Nanobody mutants against an archaeal MIP18 family-like domain-containing protein

The target, an archaeal MIP18 family-like domain-containing protein or one domain of it: MSMRQKRLQRRVLNVIRGWNDAHGTPLQNLIEGMEISDDATLTLHVCPSRPHCPCCLYDLQNLRENLLNTKGVERVQLEIVGIPDASRWTRTLNEE

The starting nanobody: QLQLVESGGGLVQAGGSLRLSCTASGRLNDMGWFRQGPGKEREFVASISHSGDSTYYADSVKGRFTISRDNAKNTLYLQMNSLKSEDTAVYYCAKAIRLFGTDAPPSPLLVSVWGKGTRVTVSS

Predicted complex (target, then binder):
């Protein structure tokens, strides 16, 4: 991982650290994986705290928007894991 | 919410052994153990991949400590042998954030969930 990618990783974690979901859970606790590609695409693997809660979907949509506004981030993909409806959530969250 | 609860800490004489356990209420991932000694910063001890196939140890514990996991029981272990006074610390279980697209081992700086800690005191 390049020094540019390491700086971007740290910046991304600082953004995530300031966020809680609607149920008071720090969003960092929901992150299971991270990848920052050479083209500044950020991919996060996220396990929502409650798999059937529309508020959790809204929280992740808002997080994605804030990450897109982060310096050095060109694209954000949220990969939902660990819930039955993960594929539908993943598709919904990454629609433009 | 994922909760990590450590157990197995206590008072032990130098040269002795302890086994720490960490039980999780939810999904595990790559996992690790950290410790914080008196007047020191929290430091990395050991990590293990989600499958259990890869382990990594701090130099100070290599050969004395063994990290393992039982995914069926949702439990992480730290076997501590040949304990020394400098091993005295609060030991924390941690769920790691996996770094995909890299060959690096699990990073001790990327913790998503911390446990509450269990105290280990090694008397000389």
């Amino acid at each position: 991982m390049s020094m540019r990618q390491k700086r971007l990783q740290r910046r991304v974690l600082n953004v995530i650290r300031g966020w809680n979901d609607a149920h008071g859970t720090p969003l960092q606790n929901l992150i299971e994986g991270m990848e920052i590609s050479d083209d500044a695409t950020l991919t996060l693997h996220v396990c929502p705290s409650r798999p059937h809660c529309p508020c959790c979907l809204y929280d992740l949509q808002n997080l994605r928007e804030n990450l897109l506004n982060t310096k050095g981030v060109e694209r954000v993909q949220l990969e939902i894991v660990g819930i039955p409806d993960a594929s539908r959530w993943t598709r919904t969250l990454n629609e433009e | 919410q994922l909760q990590l609860v450590e157990s197995g800490g206590g008072l032990v004489q130098a040269g002795g052994s302890l086994r720490l356990s960490c039980t999780a209420s939810g999904r595990l991932n790559d996992m690790g153990w950290f410790r914080q000694g008196p007047g020191k910063e929290r430091e990395f001890v050991a990590s293990i991949s989600h499958s259990g196939d890869s382990t990594y140890y701090a130099d100070s514990v290599k050969g004395r400590f063994t990290i393992s996991r039982d995914n069926a029981k949702n439990t992480l272990y730290l076997q501590m042998n040949s304990l020394k006074s400098e091993d005295t610390a609060v030991y924390y279980c941690a769920k790691a954030i996996r770094l995909f697209g890299t060959d690096a081992p699990p990073s001790p700086l990327l913790v998503s969930v911390w446990g509450k800690g269990t105290r280990v005191t090694v008397s000389s």

The site spans a target strand from Glu32 to Glu35, the neighboring His45, and helical residues including Gln9, Leu13, Gln28 and Asn29. Each chain is numbered sequentially, without an antibody scheme, and residues belong to the nanobody unless assigned to the target.

All structures and binding effects here are computed predictions, not measurements. Each mutant is made from and compared with the baseline, the best design so far, and its changes are kept only if it does better.

What happens with Leu110 to Val and Val113 to Gly? The modelled interface deteriorates sharply. Leu110 rests against target Leu13 and Val113 against target Asn29. Trimming both may remove useful packing, though the mutant cannot be placed reliably.

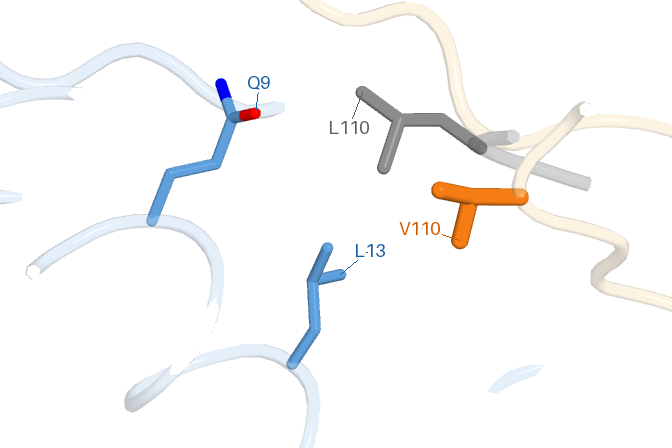
Leu110 to Val near target Gln9 and Leu13, with the old side chain gray, the new one orange and target residues blue. Throughout, dashed lines are the polar contacts of just the one model drawn; a bond that most other predictions lack is treated as absent in the text.

How do Ile97 to Arg and Gly101 to Asn fare? They are predicted to be very harmful. Ile97 lies against target Ile31 and Gly33, while Gly101 grazes target Glu35. A long, charged arginine may suit that nonpolar patch poorly, but the new contacts are uncertain.

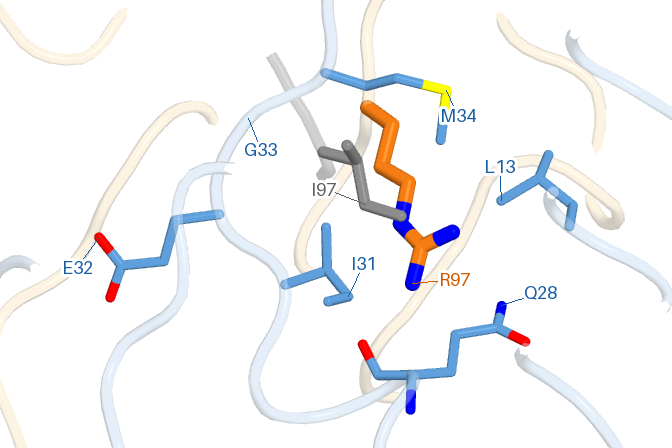
Ile97 to Arg, overlaid on the baseline pose, with target Leu13, Gln28 and Ile31 through Met34.

What follows from Phe100 to Ile and Ala104 to Glu? The modelled interface improves, and this mutant becomes the baseline. Ile100 retains the packing against target Gly33, Glu35 and His45 and the backbone hydrogen bonding to target Met34, and now also nestles against that methionine, perhaps thanks to its branched shape. Position 104, previously without steady contact, brushes target Met1 and Lys6. Either change could be responsible.

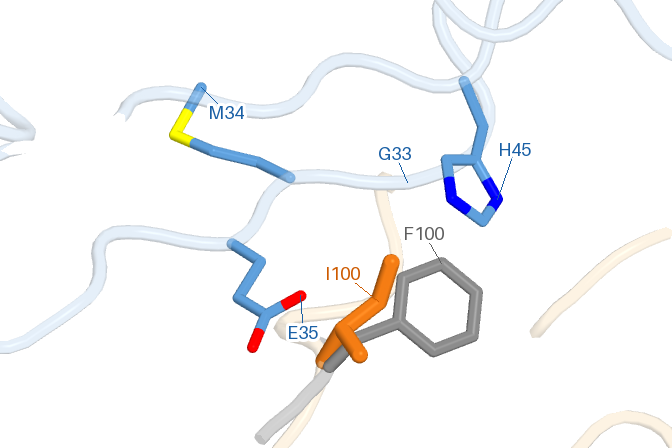
Phe100 to Ile beside target Gly33, Met34, Glu35 and His45.

What about Ile100 to Val with Leu110 to Tyr? The pair is predicted to destabilize the complex. Tyr110 meets target Leu13 as leucine does. Val100 keeps its backbone bonding but loses packing against target Gly33, Met34 and His45, suggesting that valine is too short.

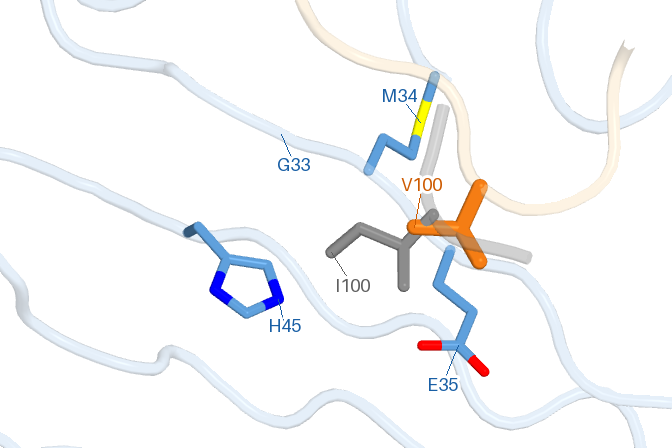
Ile100 to Val beside target Gly33, Met34, Glu35 and His45.

How does the complex respond to Lys95 to Tyr, Arg98 to Tyr and Leu109 to Phe? It is predicted to be greatly destabilized, with no dependable arrangement. In the baseline, Lys95 forms a salt bridge with target Glu32, Arg98 pairs with the target strand's backbone, and Leu109 has a backbone hydrogen bond with target Gln28. Losing positive charge near the glutamate may contribute.

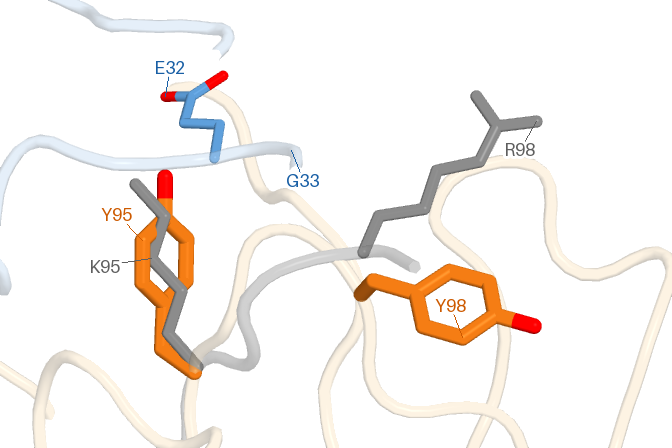
Arg98 to Tyr and Lys95 to Tyr, overlaid on the baseline pose, with target Glu32 and Gly33.

What do Arg27 to Phe, Ile97 to Val and Ile100 to Met do? The modelled interface deteriorates badly, leaving the nanobody's position uncertain. Phenylalanine cannot reproduce Arg27's salt bridge to target Glu32, and replacing both isoleucines may loosen the fit around target Gly33.

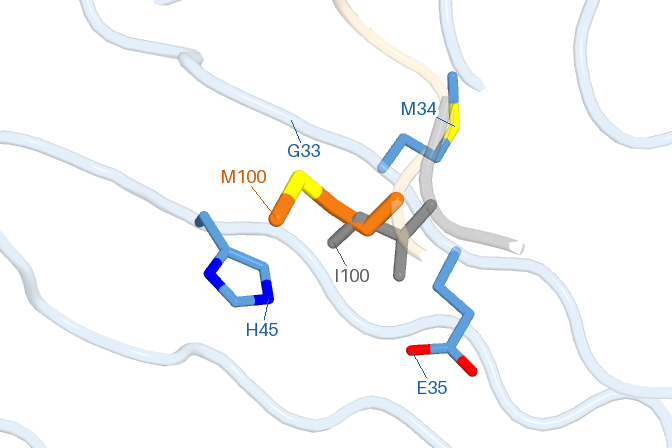
Ile100 to Met beside target Gly33, Met34, Glu35 and His45.

What is the effect of Asn29 to Val and Arg98 to Ala? It is predicted to be very harmful. Ala98 preserves the backbone pairing with target Glu32 and Met34, but nonpolar Val29 loses asparagine's hydrogen bond to the target Glu32 backbone. The Lys95 salt bridge also disappears, so reduced polar contact with that glutamate is a plausible cause.

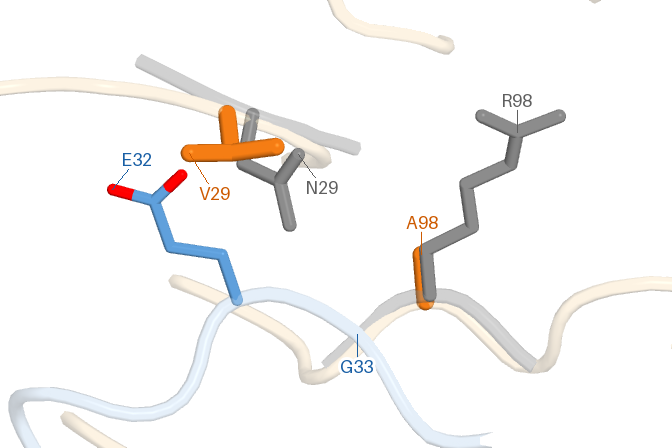
Arg98 to Ala and Asn29 to Val near target Glu32 and Gly33.

How do Leu99 to Pro, Leu109 to Tyr and Ser112 to Gly fare? They are predicted to destabilize the complex severely. Pro99 gives up leucine's packing against target Gln9, and Gly112 only skims target Asn29, where serine sits closely. Tyr109 trades the backbone hydrogen bond with target Gln28 for contact with target Arg10. New packing elsewhere apparently does not compensate.

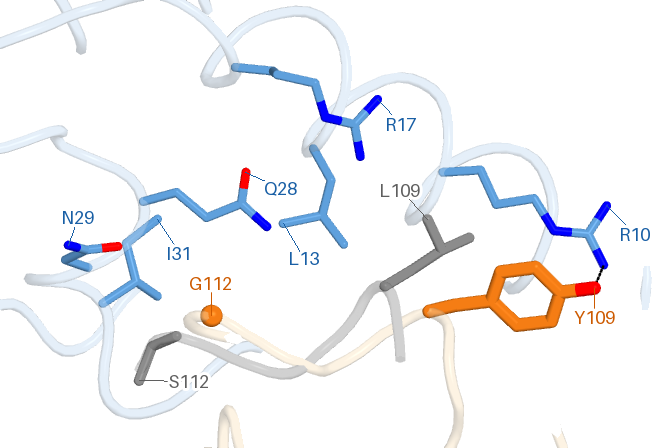
Leu109 to Tyr and Ser112 to Gly among target Arg10, Leu13, Arg17, Gln28, Asn29 and Ile31.

What comes of Arg98 to Leu, Leu99 to Val and Ile100 to Asn? The modelled interface deteriorates greatly, and no trustworthy placement emerges. This stretch normally pairs with the target strand and reaches target Gln9 and His45. Shortening Leu99 and making position 100 polar may undermine that fit.

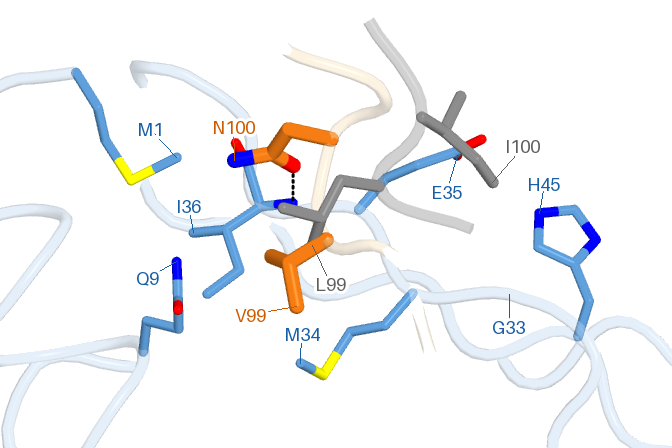
Ile100 to Asn and Leu99 to Val near target Met1, Gln9, Gly33 through Ile36, and His45.

What about Asn29 to Tyr, Ile100 to Leu and Leu110 to Ala? Together they are predicted to be highly damaging. They put at risk the hydrogen bond to target Glu32, the fit beside target His45 and the packing against target Leu13, respectively. The model is too uncertain to show which suffers.

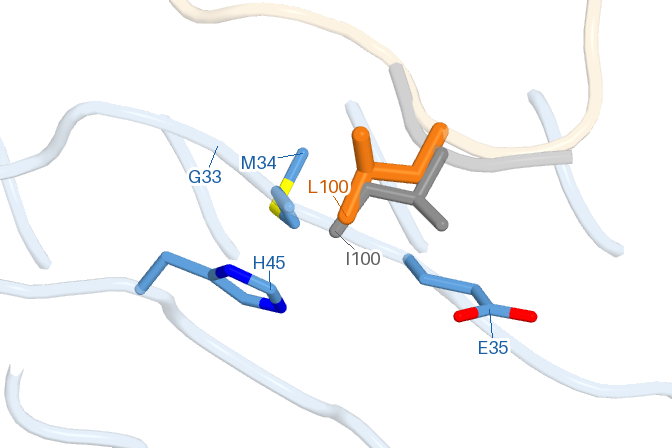
Ile100 to Leu beside target Gly33, Met34, Glu35 and His45.

What happens with Ile100 to Pro and Ser112 to Gly? The complex is predicted to be strongly destabilized, and its geometry is unresolved. Proline lacks a backbone amide hydrogen and could disrupt Ile100's pairing with target Met34, while glycine removes the side chain that meets target Asn29.

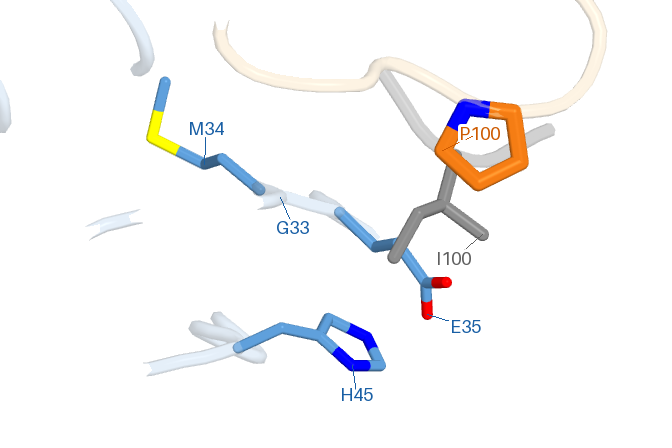
Ile100 to Pro beside target Gly33, Met34, Glu35 and His45.

How do Leu99 to Gly and Ser112 to Thr affect the modelled interface? It deteriorates severely, with no reliable new contacts to inspect. Glycine removes the side chain lying against target Gln9 and may slacken the loop, while threonine adds bulk where serine meets target Asn29.

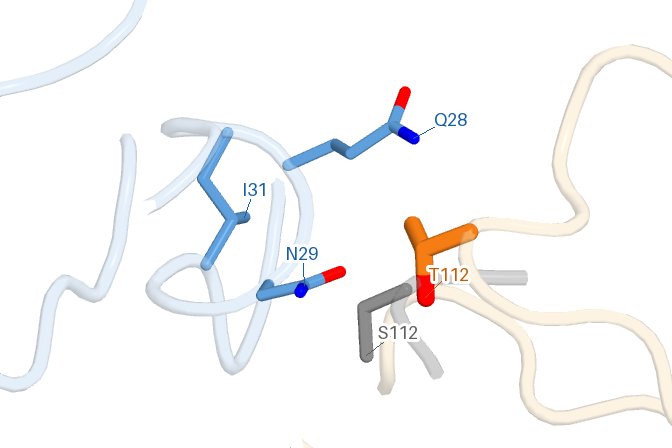
Ser112 to Thr near target Gln28, Asn29 and Ile31.

What do Asn29 to Tyr and Ile100 to Leu do by themselves? They are predicted to be very harmful, even with Leu110 intact. Leu100 keeps isoleucine's contacts. Tyr29 still touches target Glu32 but loses the hydrogen bond to its backbone, and the Lys95 salt bridge goes too. This casts suspicion on position 29 without clearing leucine.

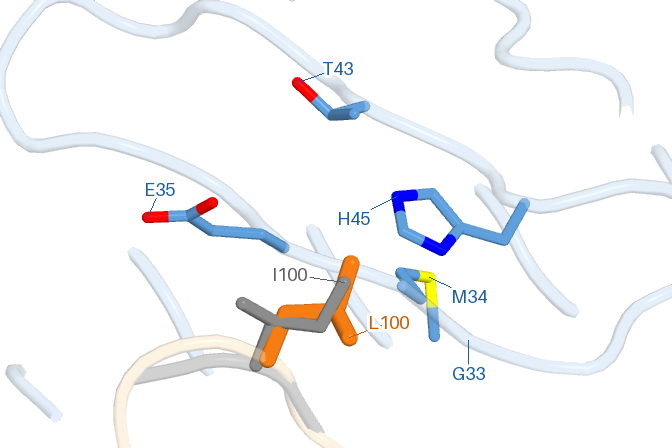
Ile100 to Leu beside target Gly33, Met34, Glu35, Thr43 and His45.

What follows from His50 to Arg and Leu109 to Glu? The pair is predicted to stabilize the complex and joins the baseline. His50 has no steady partner, whereas the longer, positive Arg50 forms a salt bridge with target Glu32. Glu109 exchanges the backbone bond with target Gln28 for a hydrogen bond to target Gln9 and packing against target Leu13. Both changes plausibly contribute.

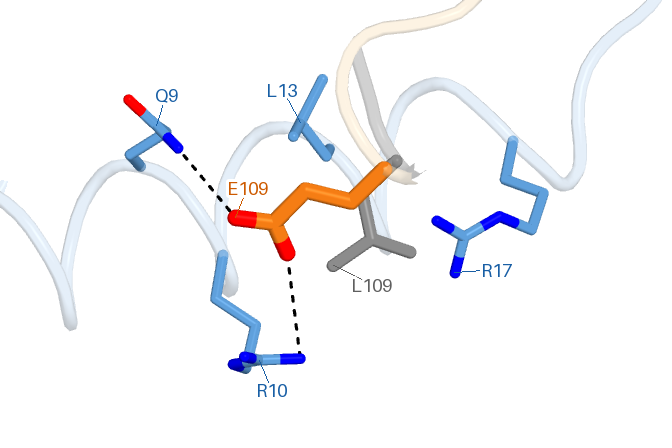
Leu109 to Glu among target Gln9, Arg10, Leu13 and Arg17.

How do Leu99 to Pro, Ile100 to Pro and Ser112 to Asn fare? The modelled interface deteriorates sharply, and the mutant has no credible placement. Ser112 makes only glancing contact in this baseline, so a likelier cause is that consecutive prolines distort the segment meeting target Gln9 and Met34.

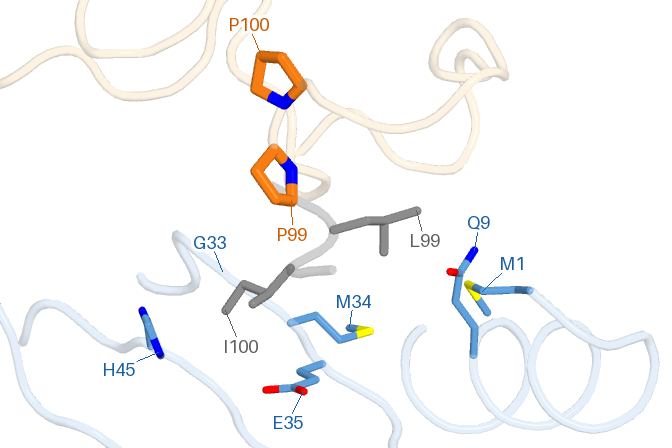
Ile100 to Pro and Leu99 to Pro, overlaid on the baseline pose, with target Met1, Gln9, Gly33 through Glu35, and His45.

What comes of Asn29 to Gly, Arg98 to Asp and Ile100 to Leu? They are predicted to destabilize the complex greatly. Positions 98 and 100 keep their contacts, but Gly29 loses both hydrogen bonding and packing with target Glu32. Negative Asp98 may also repel that glutamate.

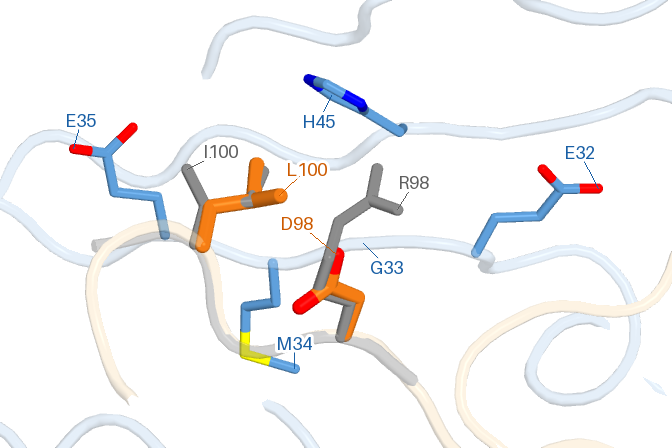
Ile100 to Leu and Arg98 to Asp near target Glu32 through Glu35 and His45.

What is the effect of Ser54 to Thr, Ala96 to Ile and Arg98 to Lys? The set is predicted to be helpful and is kept. Position 54 still lacks a steady partner, position 96 still grazes target Glu32, and Lys98 retains the backbone pairing with target Glu32 and Met34. The contacts do not explain the gain.

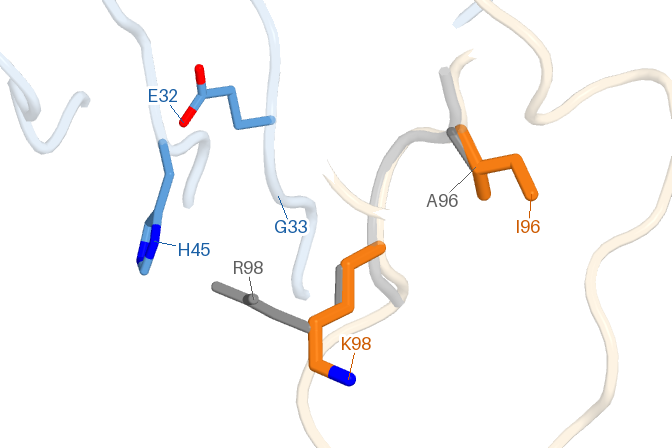
Arg98 to Lys and Ala96 to Ile near target Glu32, Gly33 and His45.

This mutant is the best overall, with a confidently modelled interface predicted to be far better than the starting one. It carries Arg50, Thr54, Ile96, Lys98, Ile100, Glu104 and Glu109.

Its sequence: QLQLVESGGGLVQAGGSLRLSCTASGRLNDMGWFRQGPGKEREFVASISRSGDTTYYADSVKGRFTISRDNAKNTLYLQMNSLKSEDTAVYYCAKIIKLIGTDEPPSPELVSVWGKGTRVTVSS

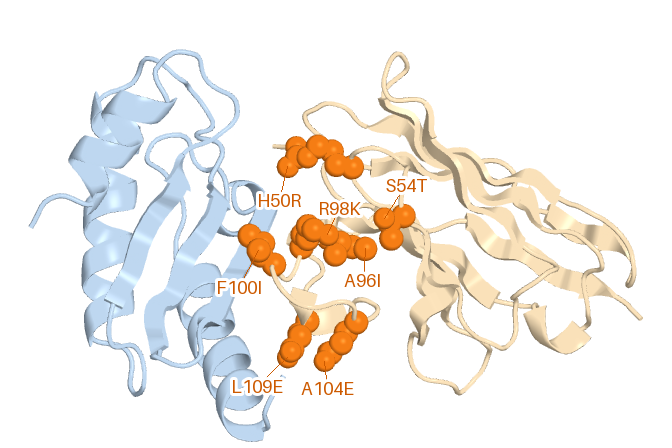
The whole final complex, with the target pale blue, the nanobody pale orange and side chains that differ from the start as orange spheres.

The predictions favor a binder that pairs its backbone with the target strand through positions 98 and 100 and surrounds target Glu32 with positive and polar groups. Arg27 and Arg50 supply salt bridges, Asn29 supplies a hydrogen bond, and position 98 stays positive in every baseline. Lys95 ends up bonded to the backbone of target Asn29, so its earlier salt bridge appears dispensable.

They also favor aliphatic side chains along the strand: Ile97 against target Ile31 and Gly33, Leu99 against target Gln9 and Met34, and Ile100 reaching target His45. Acidic residues seem to suit the flank, where Glu104 bonds to the backbone of target Met1 and Glu109 engages target Gln9, Leu13 and Arg17 and forms a salt bridge with target Arg10.

The predictions disfavor replacing the nanobody's Asn29, removing positive charge near target Glu32, shrinking the aliphatic contacts, or putting proline at 99 or 100. Because every mutant combines changes, each single-position preference remains an inference.